# Mutating a minibinder against a bacterial HNH endonuclease

The binder covers a mostly helical surface near the C-terminus of the target sequence, which comes from a bacterial HNH endonuclease. Nonpolar side chains and tyrosines lie there among positively charged residues.

Target sequence: MIEHRGDIHHIFPRQYLKENGFSQSQYNQVANYVYVQQEINIKVGKRSPADYIGQIREQCQSGKLAFGGIDTLSDFEANLEANCIPGNIYEMTLKDYDEFLGVRRILMARKIKRYYQNL

Starting binder, 92 residues: MKLKLSKKDIKKIKKFADEPYDPKKENDPEKQKELKEIMKIKEVKKLIKKIQKKAKKDPFPGASKEDGFFDEGSKNAFIIALAEIIEEEEKK

Predicted structure:
Amino acid sequence: MIEHRGDIHHIFPRQYLKENGFSQSQYNQVANYVYVQQEINIKVGKRSPADYIGQIREQCQSGKLAFGGIDTLSDFEANLEANCIPGNIYEMTLKDYDEFLGVRRILMARKIKRYYQNL
Amino acid sequence: MKLKLSKKDIKKIKKFADEPYDPKKENDPEKQKELKEIMKIKEVKKLIKKIQKKAKKDPFPGASKEDGFFDEGSKNAFIIALAEIIEEEEKK
Repeated sequence: MIEHRGDIHHIFPRQYLKENGFSQSQYNQVANYVYVQQEINIKVGKRSPADYIGQIREQCQSGKLAFGGIDTLSDFEANLEANCIPGNIYEMTLKDYDEFLGVRRILMARKIKRYYQNL
Repeated sequence: MKLKLSKKDIKKIKKFADEPYDPKKENDPEKQKELKEIMKIKEVKKLIKKIQKKAKKDPFPGASKEDGFFDEGSKNAFIIALAEIIEEEEKK
């Protein structure tokens, strides 16, 4: 696995959840993963999605390249949709994690249903 | 496209999909056994292969292109979608 492939990213960062009392089985869930092919040019660290994704969104709005070559709000929103990420992720903090997991799984199921419908 | 599934298999799929989502039970051994039984169904395997061909152009979140398109979490989402498809076809 040494070729040029993207990386799996925790949408709610591992350290953010861990420091707030979540166990590995709670933060290591597929609904909390995304396969990221673009570079994230800001520190994610132990920040909530409202914090770090909110910053990405603001910089995309201003034309700054916080997230690969994405420099418009429209392209940022399209990236969220393609990755089955709730459009309000930039408002989500710790209290929203269980709701986020449920919504993410519904969005993922809808994408699979669309694959079926286009067969 | 109509799915050719037995009544027994439809019942398993709907039962799995009807249980409320609980992230604390994702690694529960009984749920994993139920998931594996559904994934062994021949018509389900055929459908997964067809969907995976479509997903090459629009990859499913949480799966790498090199490691495959269906991991354990995406299989759960797939069964939920499958139950919805079955119910829609039954209403016609």

Binder helix 3 lies against target Tyr115, Tyr116 and Leu119, while helix 4 covers target Met108, Ala109, Ile112 and Lys113. The loop between them reaches target Lys111, Asn83 and Cys84.

Every structure and effect reported here rests on computer prediction, not measurement. Each round makes one mutation in the parent, the best binder so far.

## Round 1: glutamate 88 to serine

The binder is changed from glutamate 88 to serine, with no net effect on predicted binding. Glu88, in helix 4, forms a salt bridge with target Lys113, whereas serine makes no lasting contact. The bridge may be dispensable because binder Glu84 pairs with the same lysine. The parent stays.

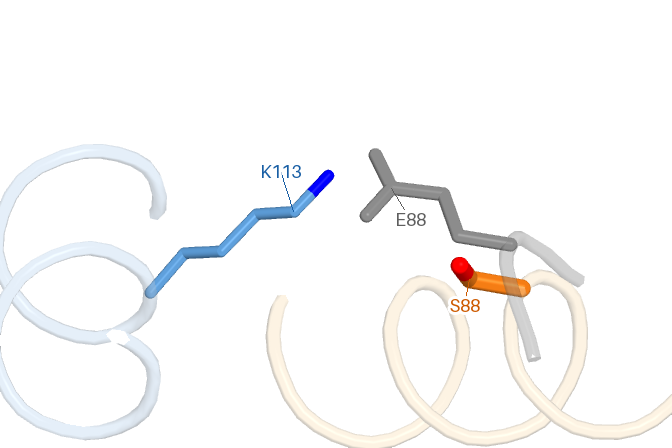
Glutamate 88 (gray) to serine (orange), with target Lys113 in blue. Each close-up shows one of several predicted models, with close polar atoms joined by dashes; only those that persist from model to model count as bonds in the text.

## Round 2: lysine 54 to leucine

In silico, lysine 54 to leucine should raise affinity for the target. In helix 3, Lys54 rests against target Tyr115, Asn118 and Leu119 and hydrogen-bonds to the Asn118 backbone. Leucine gives up that bond but keeps all three neighbours, suggesting that nonpolar packing matters more here. Leu54 is carried forward.

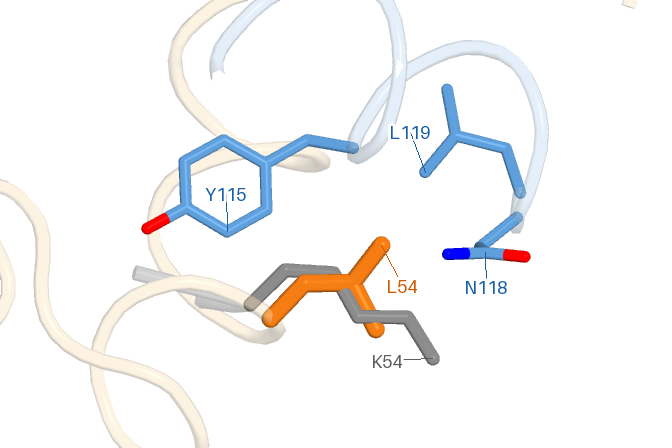
Lysine 54 to leucine, beside target Tyr115, Asn118 and Leu119.

## Round 3: phenylalanine 78 to tyrosine

Relative to the parent, phenylalanine 78 to tyrosine makes the modelled interaction weaker. Either ring reaches from helix 4 to target Ile112, but with tyrosine the binder shifts. Binder Ile51 gains contact with that isoleucine, while the binder's loops lose links to target Leu101, Arg105 and Lys111. Burying a hydroxyl without a partner is costly, which may explain the shift. Phe78 stays.

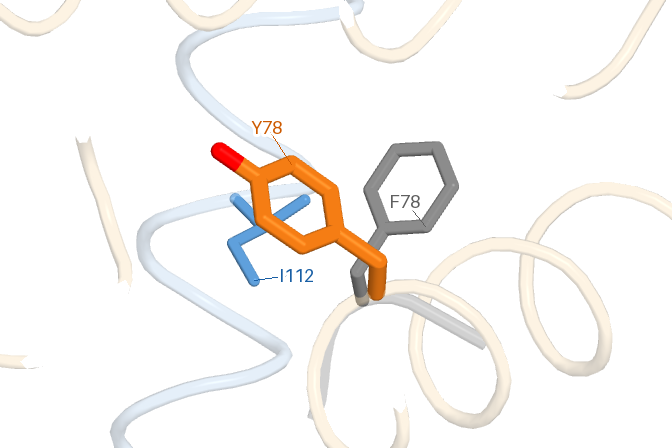
Phenylalanine 78 to tyrosine, with target Ile112.

## Round 4: leucine 47 to alanine

In predicted binding, the leucine 47 to alanine variant is impaired. Leu47, in helix 3, leans on target Tyr116; with alanine, the binder cannot be placed reliably. A lone methyl group probably falls short of the ring. The parent keeps leucine.

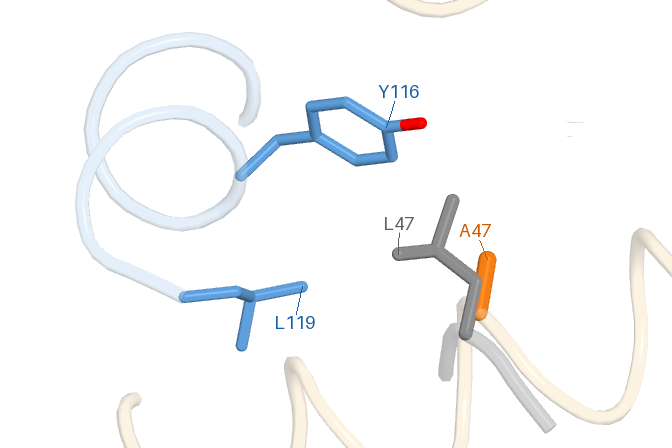
Leucine 47 to alanine, near target Tyr116 and Leu119.

## Round 5: lysine 50 to glycine

Mutating lysine 50 to glycine gives a loss of predicted affinity. Lys50 lies against target Leu119, a reminder that lysine's hydrocarbon stem can serve as a packing surface. The variant's position on the target is uncertain. Glycine removes the stem and may also loosen helix 3, so Lys50 remains.

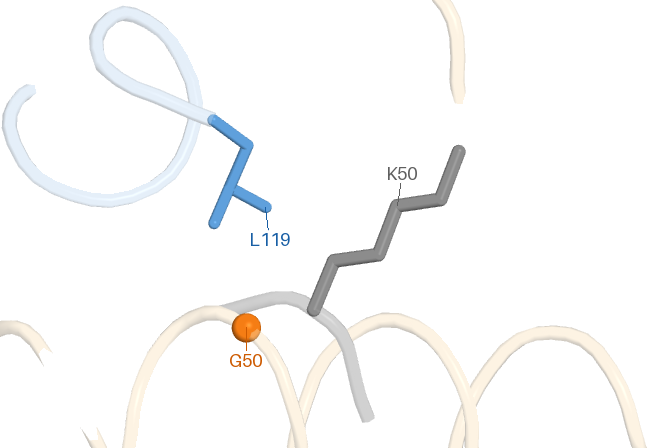
Lysine 50 to glycine, with target Leu119.

## Round 6: proline 59 to serine

Proline 59 is changed to serine, and no net effect on computed binding follows. The backbone of this loop proline hydrogen-bonds to target Lys111, whereas serine only grazes target Ala82. Elsewhere, backbone bonds to target Tyr115 disappear, but the side chain of binder Asp58 bonds to it instead, and binder Ile51 meets target Tyr116. Gains and losses may roughly cancel. The parent is unchanged.

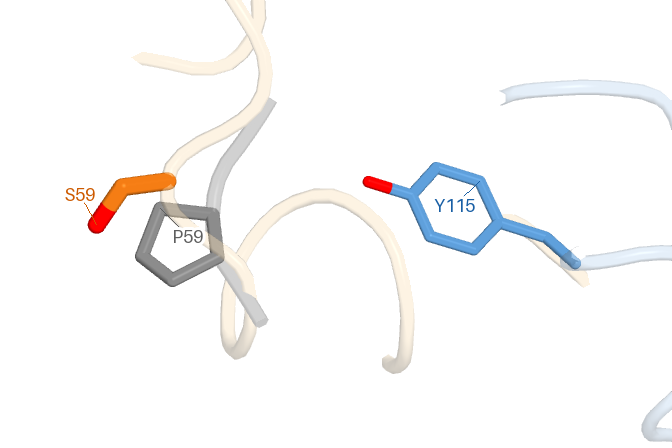
Proline 59 to serine, shown with target Tyr115.

## Round 7: alanine 77 to lysine

Alanine 77 to lysine is expected to lower affinity for the target. Ala77, in helix 4, touches target Met108, and the lysine variant has no dependable bound arrangement. A positive charge is plausibly unwelcome on a nonpolar patch bordered by target Arg105. The mutation is dropped.

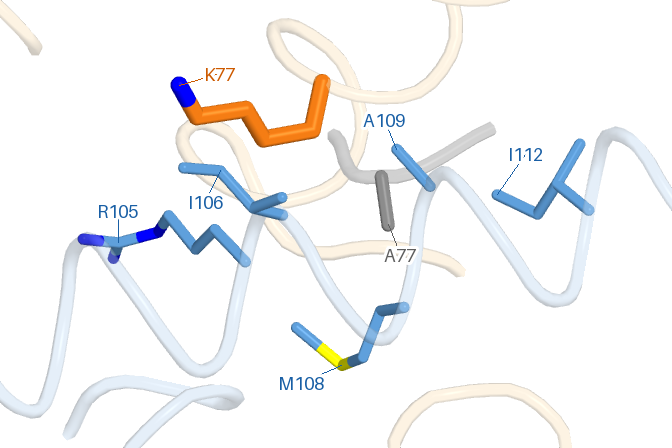
Alanine 77 to lysine, among target Arg105, Ile106, Met108, Ala109 and Ile112.

## Round 8: glutamate 26 to leucine

Compared with the parent, glutamate 26 to leucine makes the predicted interaction neither stronger nor weaker. From its loop, Glu26 touches target Gln29 and Val30, hydrogen-bonds to the Val30 backbone and forms a salt bridge with target Arg105. Leucine retains only the Gln29 contact. The polar links may be worth little overall, since water competes for such groups. Glu26 stays in the parent.

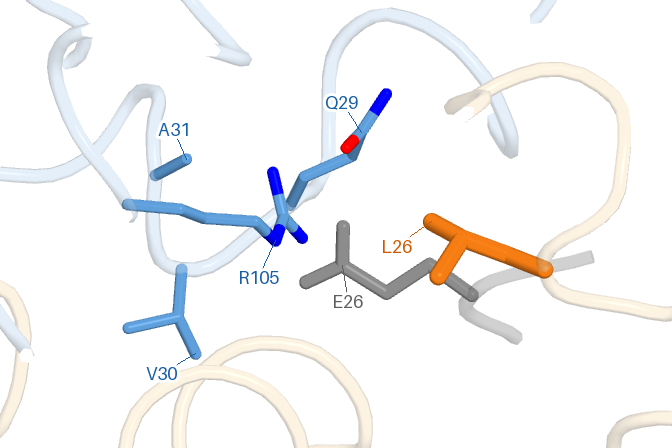
Glutamate 26 to leucine, with target Gln29, Val30, Ala31 and Arg105.

## Round 9: isoleucine 85 to alanine

The isoleucine 85 to alanine variant is impaired in modelled binding. Ile85 sits in helix 4 against target Tyr116, and trimming it leaves the binder's placement in doubt. As at binder position 47, alanine seems too small to cover this tyrosine. Ile85 is retained.

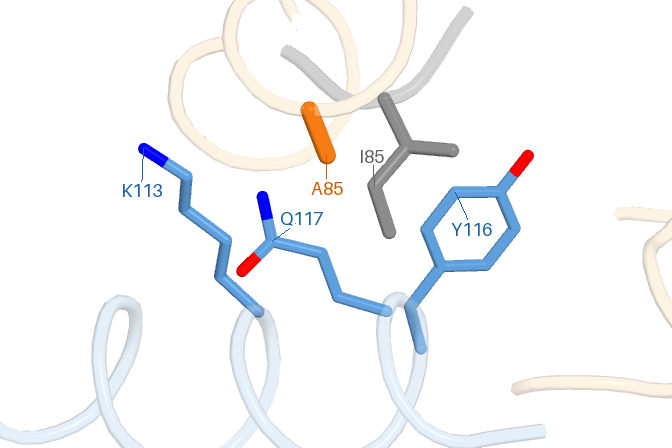
Isoleucine 85 to alanine, beside target Lys113, Tyr116 and Gln117.

## Round 10: isoleucine 80 to arginine

Isoleucine 80 to arginine leaves predicted affinity about level with the parent's. Ile80, in helix 4, touches target Ala109, while arginine finds no persistent partner. This nonpolar contact appears to be peripheral, perhaps leaving arginine free to face water. The parent stands.

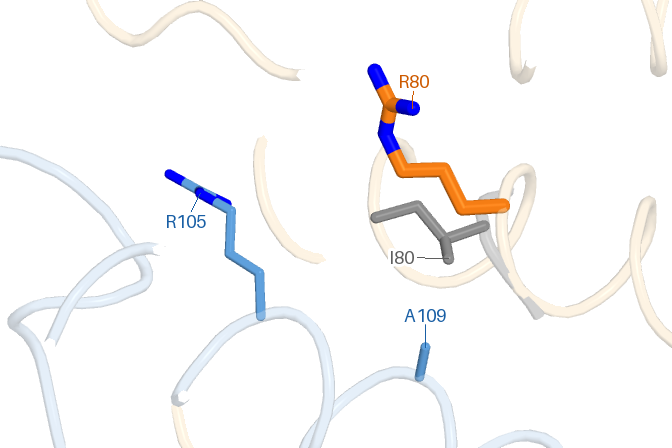
Isoleucine 80 to arginine, near target Arg105 and Ala109.

## Round 11: glutamate 84 to isoleucine

The binder is changed from glutamate 84 to isoleucine, and predicted binding suffers. Glu84, in helix 4, forms a salt bridge with target Lys113; isoleucine cannot pair with the charge and makes no stable contact in exchange. Set beside round 1, this suggests that Glu84 is the lysine's more important partner, although the replacements differ. Glu84 is kept.

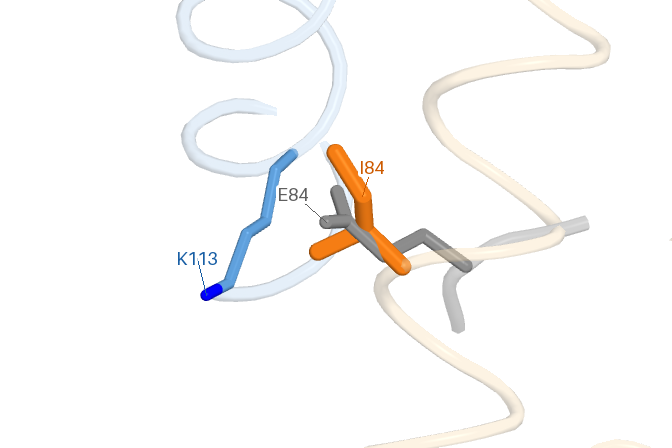
Glutamate 84 to isoleucine, with target Lys113.

## Round 12: proline 61 to alanine

In silico, proline 61 to alanine should lower affinity. The loop proline nestles against target Asn83 and Cys84, whereas alanine has no steady hold. Binder residues 58 to 60 also lose contacts with target Lys111 and Tyr115, though binder Met1 gains some packing. Proline restricts the backbone, so its ring probably shapes the loop as well as touching the target. Pro61 stays.

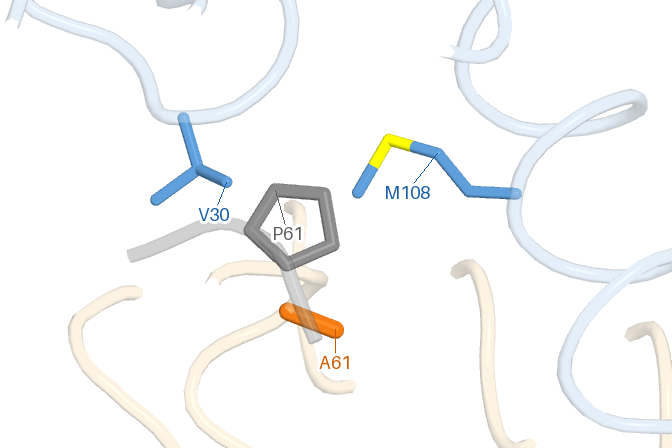
Proline 61 to alanine, with the old binder laid onto the new pose, near target Val30 and Met108.

## Round 13: aspartate 58 to glutamate

Relative to the parent, aspartate 58 to glutamate weakens the computed interaction. In the same loop, Asp58 forms a salt bridge with target Lys111 and a backbone hydrogen bond to target Tyr115. Glutamate touches both and still bonds to the tyrosine, but the salt bridge goes, as does the backbone bond from binder Phe60 to that tyrosine. With charge unchanged, the extra methylene is the likely cause. Asp58 remains.

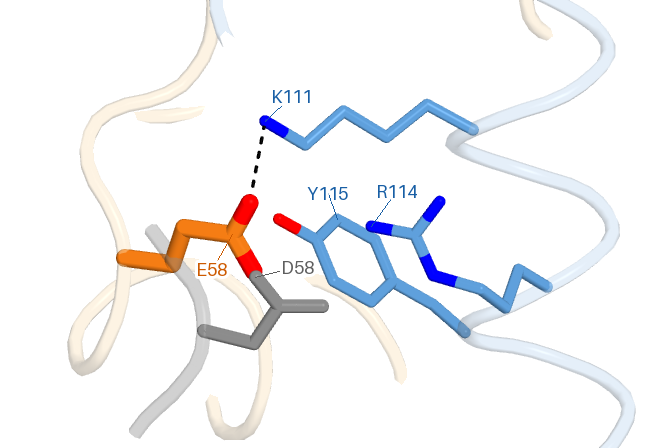
Aspartate 58 to glutamate, beside target Lys111, Arg114 and Tyr115.

## Round 14: phenylalanine 78 to lysine

In predicted binding, the phenylalanine 78 to lysine variant is severely impaired. The ring that covers target Ile112 is gone, and no trustworthy complex emerges. Together with the tyrosine variant, this suggests a site that dislikes polarity, and a charge much more than a hydroxyl. The parent keeps Phe78.

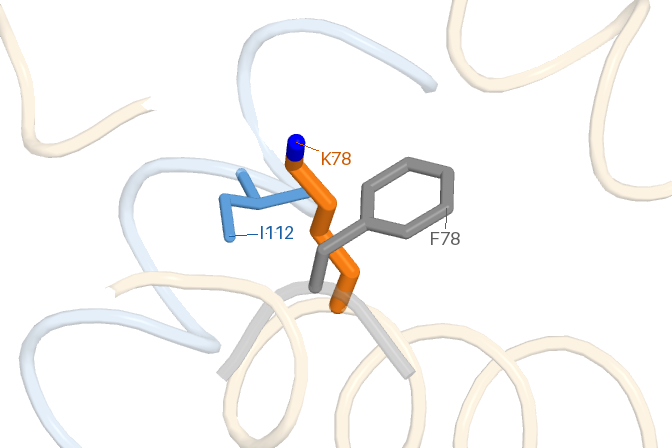
Phenylalanine 78 to lysine, with target Ile112.

## Round 15: alanine 77 to isoleucine

Alanine 77 to isoleucine brings a large gain in predicted affinity. Where alanine reaches only target Met108, isoleucine also meets target Val30, Arg105 and Ala109. Binder Leu3 and Glu89 gain contact with target Tyr116, while contacts with target Leu101 and the salt bridge from binder Glu26 to target Arg105 are lost.

The branched nonpolar side chain appears to fill space that alanine leaves empty. Lysine's trouble here therefore probably lies in its charge or shape, since added bulk can be accommodated. Ile77 joins Leu54 in the parent.

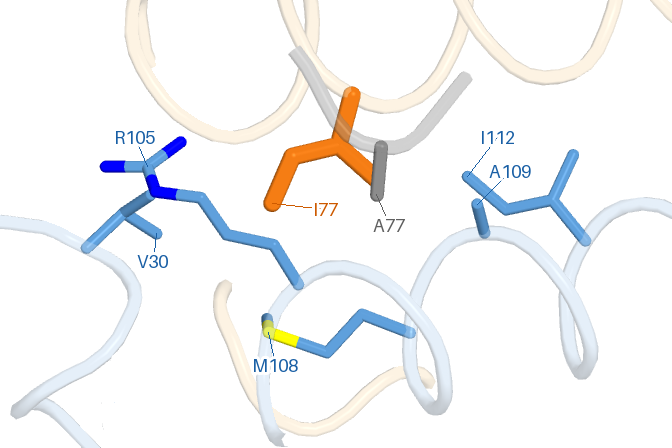
Alanine 77 to isoleucine, among target Val30, Arg105, Met108, Ala109 and Ile112.

## Round 16: glutamate 26 to valine

Glutamate 26 is changed to valine, and predicted binding is enhanced. In this parent Glu26 has no lasting target contact, whereas valine rests on target Gln29. Binder Pro23 gains a backbone hydrogen bond to that glutamine and touches target Leu101, and binder Asp71 bonds to target Tyr33.

Unlike leucine in round 8, valine has no salt bridge to make up for, and its branching may steady the loop. Because the parents differ, the rounds do not directly compare the two side chains. Val26 is carried forward.

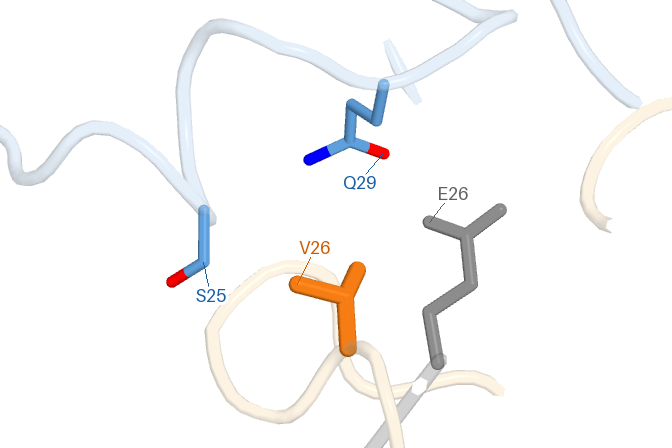
Glutamate 26 to valine, with the old binder laid onto the new pose, near target Ser25 and Gln29.

## Round 17: leucine 47 to phenylalanine

Leucine 47 to phenylalanine is expected to lower affinity sharply. The ring keeps leucine's contact with target Tyr116 and adds target Ile112, and binder Ile51 now touches both. However, binder Leu3, Pro23 and Leu54 lose links to target Tyr116, Gln29 and Asn118, respectively. With alanine apparently too small, phenylalanine may be too bulky for the binder to seat well. Leu47 stays.

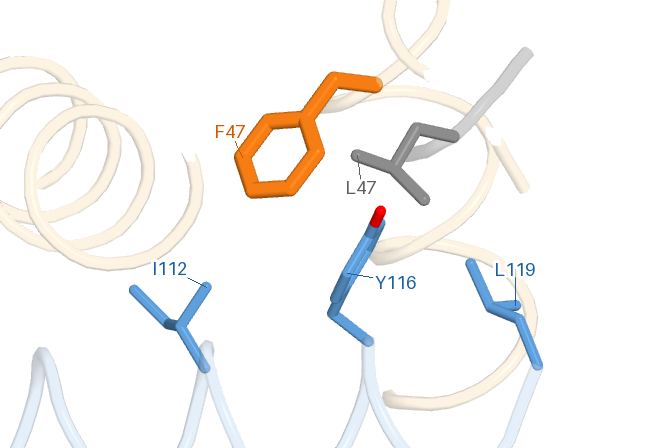
Leucine 47 to phenylalanine, beside target Ile112, Tyr116 and Leu119.

## Round 18: isoleucine 51 to tyrosine

Against the parent, isoleucine 51 to tyrosine makes the modelled interaction far weaker. Ile51, in helix 3, touches target Tyr115, and tyrosine reaches target Ile112 too. Hydrogen bonds to target Tyr115 and Gln117 appear elsewhere, while links to target Gln29, Lys111 and Asn118 are lost. That exchange alone does not explain so large a drop; crowding or a buried hydroxyl might. Ile51 is retained.

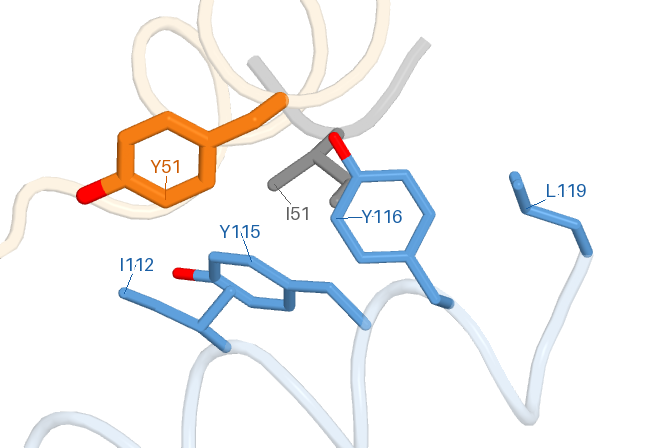
Isoleucine 51 to tyrosine, among target Ile112, Tyr115, Tyr116 and Leu119.

## The resulting design

The best design combines lysine 54 to leucine, alanine 77 to isoleucine and glutamate 26 to valine. Its predicted binding is far better than the starting binder's, and its interface is modelled with confidence.

Final binder: MKLKLSKKDIKKIKKFADEPYDPKKVNDPEKQKELKEIMKIKEVKKLIKKIQKLAKKDPFPGASKEDGFFDEGSKNIFIIALAEIIEEEEKK

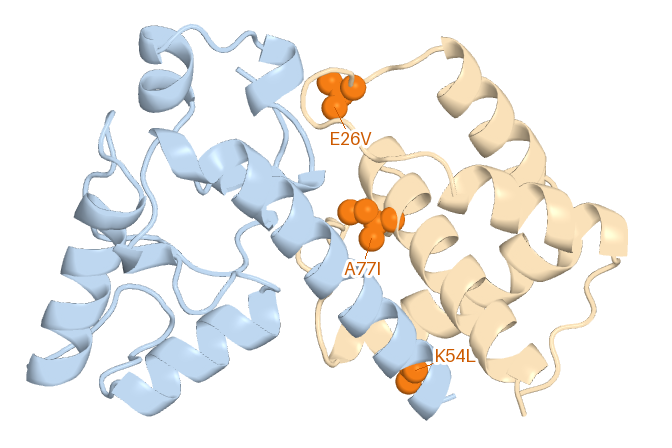
The whole final complex, with the target pale blue, the binder pale orange and the side chains that differ from the start as orange spheres.

## What this target wants from a binder

The predictions favor closely fitted nonpolar cover over the target surface from Met108 to Leu119. On binder helix 4, that means a branched nonpolar side chain at 77, phenylalanine at 78 and isoleucine at 85. On helix 3, it means medium-sized aliphatic residues at 47, 51 and 54, and a side chain at 50 that reaches target Leu119.

Around this core, they favor binder Asp58 and Glu84 opposite target Lys111 and Lys113, proline at binder position 61 and, with Ile77 present, valine at 26. Binder positions 59, 80 and 88 each tolerate the one replacement tried.

The predictions argue against lysine at binder position 77, polar groups at 78, aromatic rings at 47 or 51, and cutting back the side chains at 47, 50 or 85. They also disfavor lengthening the acid at 58 or exchanging the one at 84 for a nonpolar residue.